Student: The target is a PWI domain-containing protein from rosids, possibly just one domain of it: MESDDSLKTWVSDKLMSLLGYSQPTVVQYMIRLSKQVISPAHLVGKLVEFGISSMDTHAFAEEIYSRVPRRSSGINQYQKQEREAAMLERK

The starting binder is a nanobody: DVQLVESGGGLVQPGGSLRLSCAASGFTSSILTQGWFRQAPGKEREFIGAIIIKFGVPYYAVSEKGRFTISRDNSKNTLYLQMNSLRPEDTAVYYCAAKNSLRRPDIRLEEVAYWGQGTLVTVSS

Where do they meet?

Tutor: The target's site includes helical residues L18, L19, T25, V26, Y29, E49 and F50, and loop residues Y21, Q23, G51 and I52. All three of the nanobody's CDR loops reach it. Numbering runs sequentially along each chain, without an antibody scheme. Every structure and outcome here is computed, and none has been checked by experiment.

Student: Each design is compared with the best so far, the parent sequence. What does the binder replacement F55S do?

Tutor: It brings a large predicted loss. In CDR2, F55 rests against the target's T25, V26 and Y29. Serine offers little to cover that helical surface, and the binder can no longer be placed reliably.

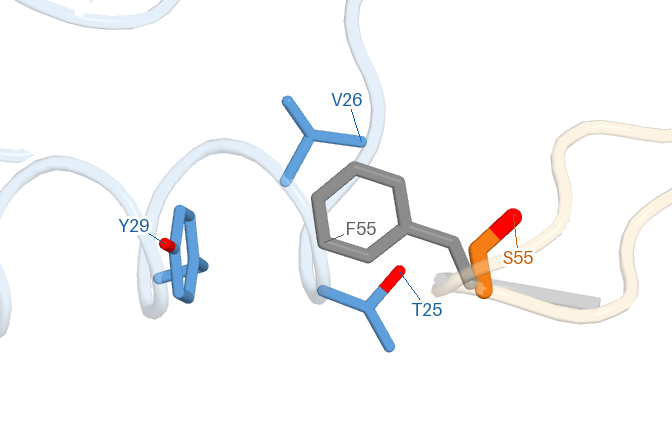
F55S on the parent's pose, with the old side chain gray, the new one orange, and target residues T25, V26 and Y29 blue. The close-ups each come from a single predicted structure, whose polar contacts are dashed; the description keeps to bonds found in a majority of the models.

Student: What about F55N?

Tutor: It also scores far below the parent sequence. Asparagine is larger than serine but still polar, probably a poor substitute for a ring against the target's V26 and Y29. No dependable pose emerges.

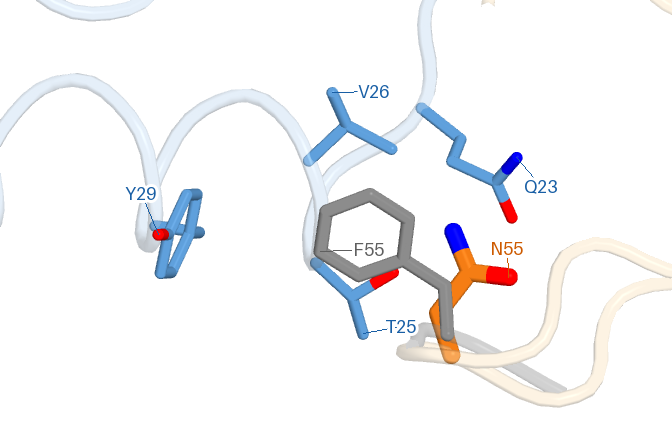
F55N on the parent's pose, beside target residues Q23, T25, V26 and Y29.

Student: How does N100Y fare, in CDR3?

Tutor: The predicted effect is strongly negative. N100 only grazes the target's F50 and G51, so lost contacts hardly explain it. Tyrosine may disturb the loop's shape, but its pose is uncertain.

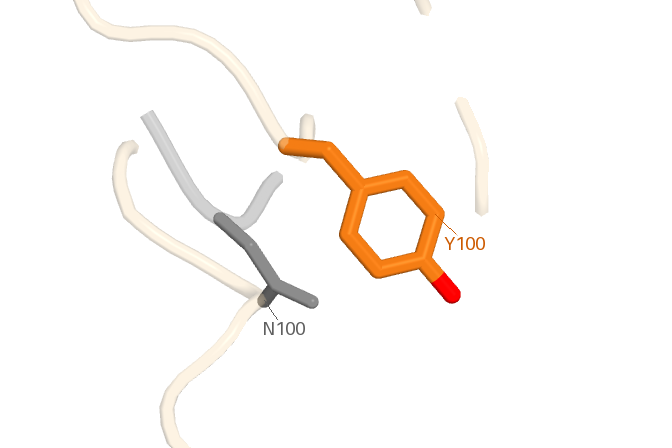
N100Y, with no target residue near enough to be drawn.

Student: And L102D?

Tutor: The calculation heavily disfavors it. In CDR3, L102 lies against the target's F50, while its backbone hydrogen-bonds to Y21 and to the backbone of F50. Aspartate leaves the pose unresolved, plausibly because burying a charge there is costly.

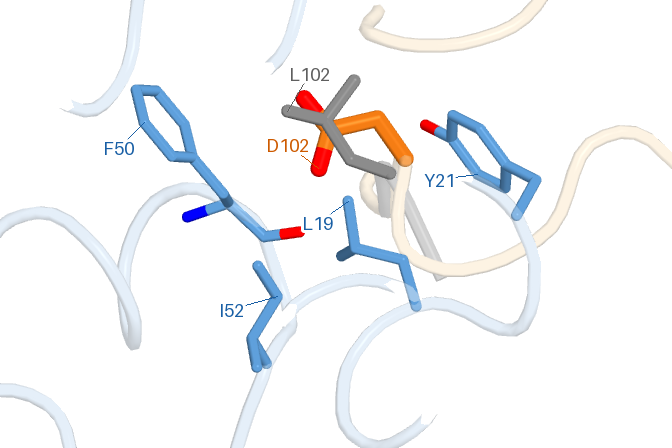
L102D on the parent's pose, among target residues L19, Y21, F50 and I52.

Student: What happens with F55V?

Tutor: There is a large predicted loss, with no trustworthy placement. Valine is hydrophobic but short, which suggests that covering the target's T25, V26 and Y29 also takes the reach or flat face of phenylalanine.

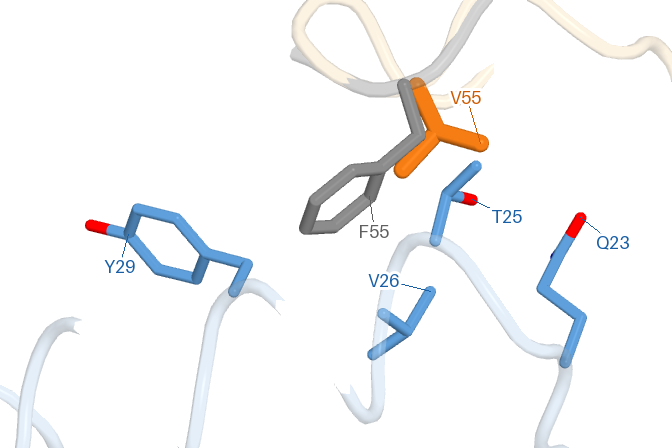
F55V on the parent's pose, near target residues Q23, T25, V26 and Y29.

Student: What does S101M do?

Tutor: It scores below the parent sequence. In CDR3, S101 hydrogen-bonds to the backbone of the target's G51. Methionine lacks the hydroxyl and adds bulk, either of which could matter, though the new pose is too uncertain to tell.

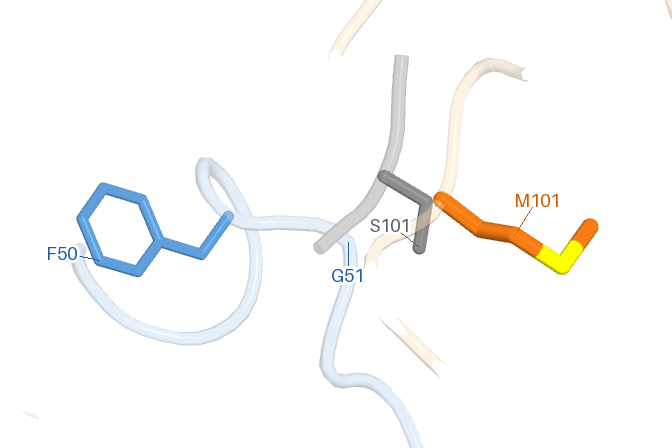
S101M beside target residues F50 and G51.

Student: And I52V in the binder?

Tutor: The predicted effect is neutral. This CDR2 residue meets the target's Y21 as either isoleucine or valine, so the extra carbon seems dispensable. The parent sequence keeps isoleucine.

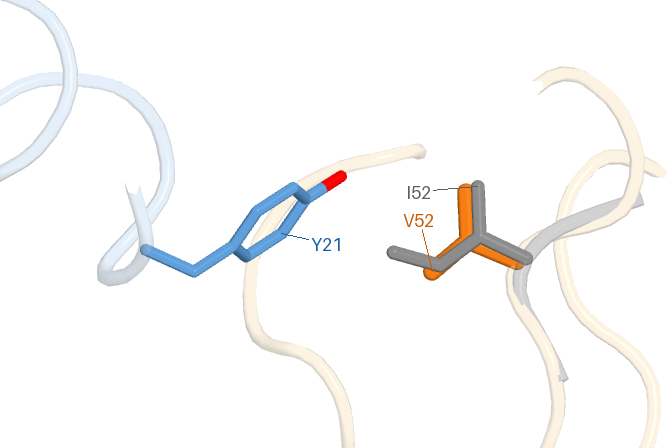
I52V beside the target's Y21, with the parent laid onto the new pose.

Student: How about R104L?

Tutor: It is disfavored by the calculation. This CDR3 position keeps its backbone hydrogen bond with the target's L19, and leucine adds packing against G20 and Y21. The binder's Y59 also reaches Y21, while its P105 loses that contact. The rearrangement, or the missing charge, may outweigh the new packing.

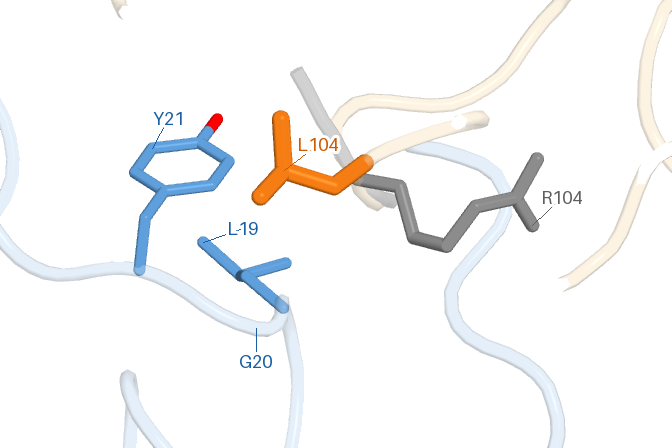
R104L with target residues L19, G20 and Y21.

Student: What comes of V57N?

Tutor: It scores about level with the parent sequence and is not kept. In CDR2, valine's packing against the target's Q23 gives way to a hydrogen bond with the same residue, apparently an even trade.

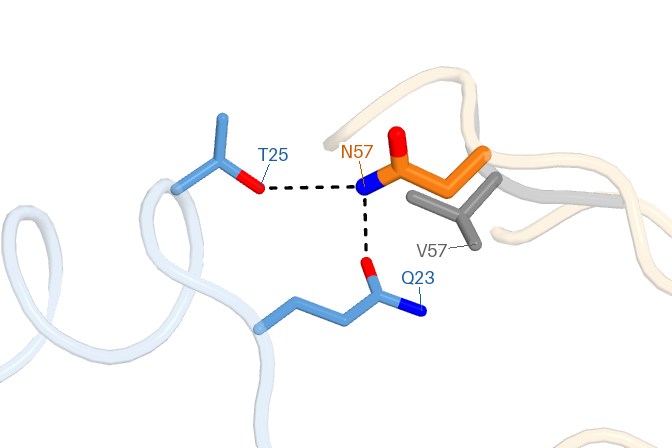
V57N near target residues Q23 and T25.

Student: And R103F?

Tutor: The predicted effect is negative. In CDR3, R103 leans on the target's L19. A rigid ring may fit there less easily than a flexible chain, but the variant has no reliable pose to confirm that.

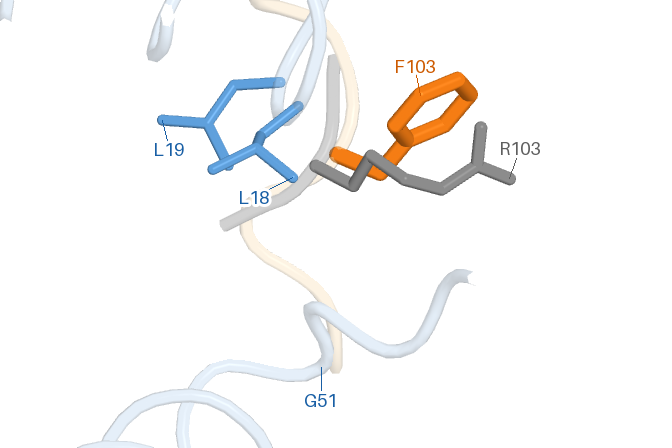
R103F with target residues L18, L19 and G51.

Student: What does S101N give?

Tutor: A predicted loss. The hydrogen bond to the target's G51 disappears, and asparagine only brushes F50 and G51. The binder's K54 gains contact with F50, apparently without compensating. Together with S101M, this suggests that a small residue suits the position.

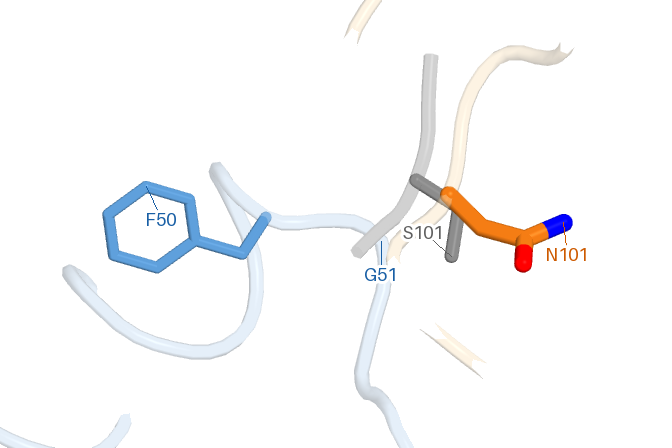
S101N beside target residues F50 and G51.

Student: How does R103V compare?

Tutor: It scores above the parent sequence and is carried forward. Valine keeps the contact with the target's L19 and adds one with the target's I52. A compact, branched side chain seems to fit these aliphatic residues better than arginine or phenylalanine does.

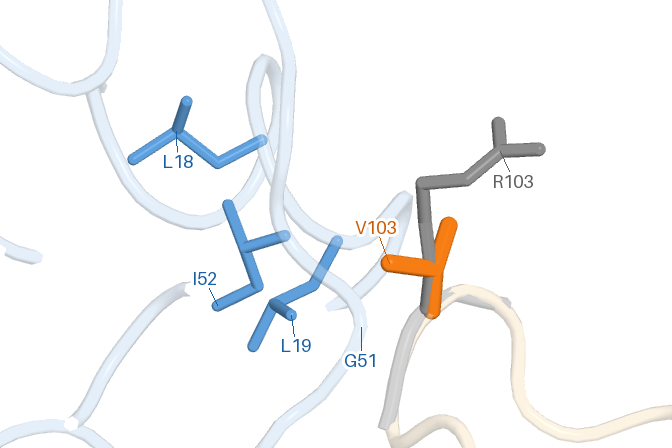
R103V with target residues L18, L19, G51 and I52.

Student: With V103 in place, what about L102I?

Tutor: The predicted effect is positive, so it joins the parent sequence. Isoleucine preserves the backbone hydrogen bonds to the target's Y21 and F50 and the packing against F50, and it also reaches L19. The binder's S101 gains a hydrogen bond to the F50 backbone. Branching nearer the main chain probably fills this hydrophobic spot better.

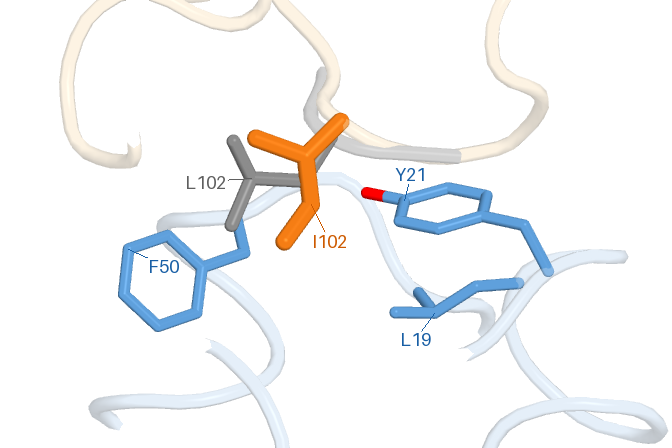
L102I among target residues L19, Y21 and F50.

Student: And V57I?

Tutor: It yields a predicted gain and is also kept. Isoleucine sits against the target's Q23 as valine does, while the binder's S101 loses its bond to the target's F50. These contacts do not explain the gain, though a larger side chain may pack more fully.

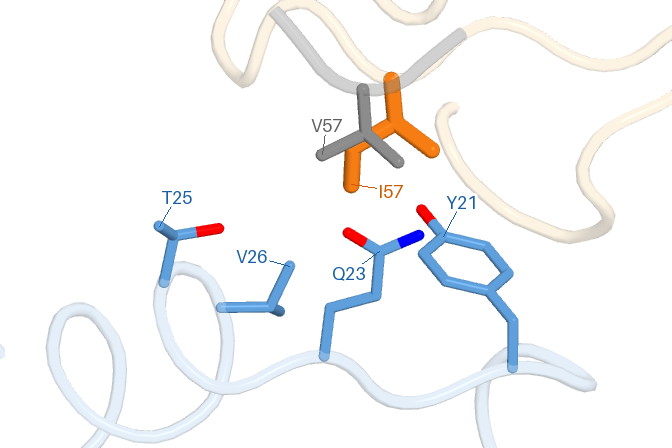
V57I near target residues Y21, Q23, T25 and V26.

Student: What does L32F do, in CDR1?

Tutor: The calculation disfavors it. Leucine touches the target's F50, and phenylalanine touches both F50 and E49. The ring may crowd this spot or sit poorly beside an acidic residue.

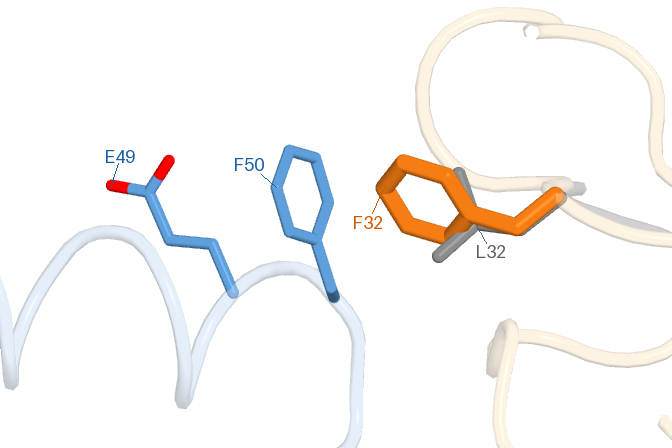
L32F beside target residues E49 and F50.

Student: How about K54F?

Tutor: The prediction is essentially unchanged, and lysine stays. Either residue at this CDR2 position lies against the target's Y29 and F50, so neither charge nor ring appears decisive. An added contact between the binder's I102 and the target's I52 brings no evident benefit.

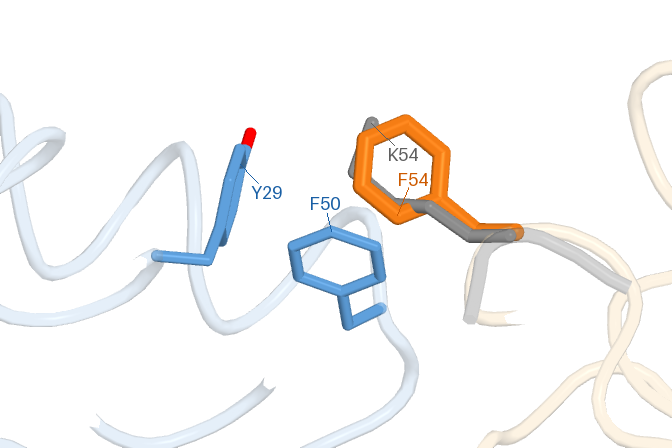
K54F with target residues Y29 and F50.

Student: And I52W in the binder?

Tutor: It scores far below the parent sequence. Tryptophan retains the contact with the target's Y21 and extends to V26. Since valine is tolerated here, excess bulk is a likely cause, perhaps straining the packing of CDR2.

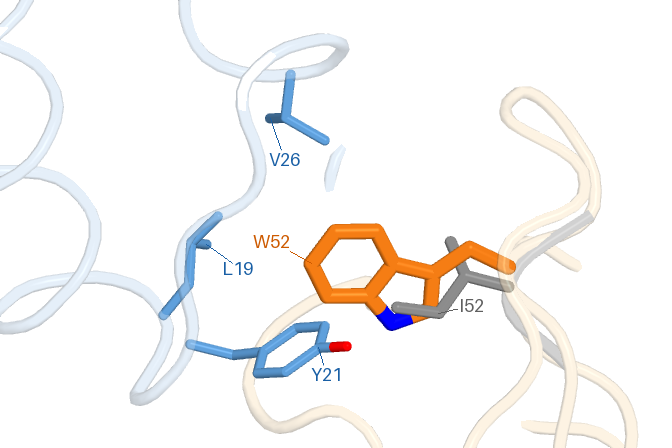
I52W among target residues L19, Y21 and V26.

Student: What happens with F55Y?

Tutor: The predicted loss is large. In the parent sequence, F55 nestles against the target's V26 and Y29, whereas tyrosine gives no credible pose. Its hydroxyl may lack room or a hydrogen-bonding partner in these hydrophobic surroundings.

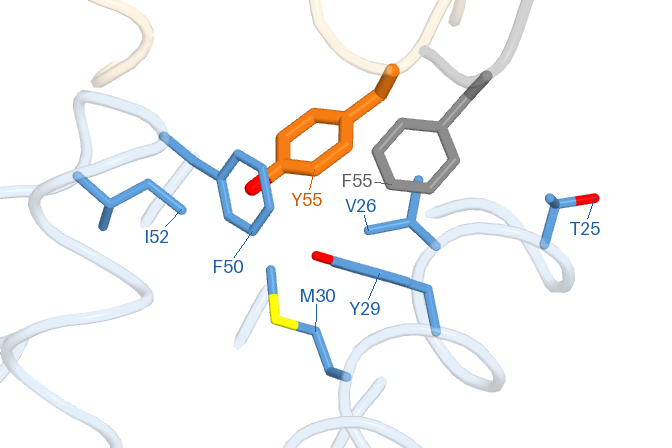
F55Y with target residues T25, V26, Y29, M30, F50 and I52.

Student: Which design ranks highest overall?

Tutor: The one carrying V57I/L102I/R103V, which scores far above the start and has a confidently predicted interface: DVQLVESGGGLVQPGGSLRLSCAASGFTSSILTQGWFRQAPGKEREFIGAIIIKFGIPYYAVSEKGRFTISRDNSKNTLYLQMNSLRPEDTAVYYCAAKNSIVRPDIRLEEVAYWGQGTLVTVSS

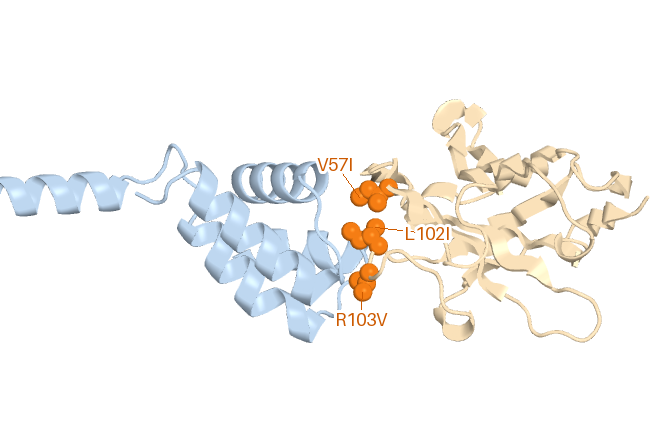
The whole final complex, with the target pale blue, the binder pale orange, and the side chains changed by V57I/L102I/R103V as orange spheres.

Student: So what does this target want from a binder?

Tutor: The predictions favor closely fitted hydrophobic side chains around a hydrogen-bonded CDR3 backbone. The binder's I102 and V103, both compact and branched, together cover the target's L19, F50 and I52. The backbone at binder position 102 bonds to the target's Y21 and F50, and that at 104 to L19. In CDR2, phenylalanine is strongly preferred at 55, against the target's V26 and Y29, with a modest aliphatic residue at 52 against Y21 and isoleucine at 57 against Q23. Binder position 54 accepts lysine or phenylalanine, while L32, N100, S101 and R104 are each favored over the alternatives tried.

The calculation disfavors smaller or more polar residues at binder position 55, aspartate at 102, larger residues at 101, and aromatic rings at 32, 52, 100 and 103. Fit appears to matter more here than simply touching more of the target.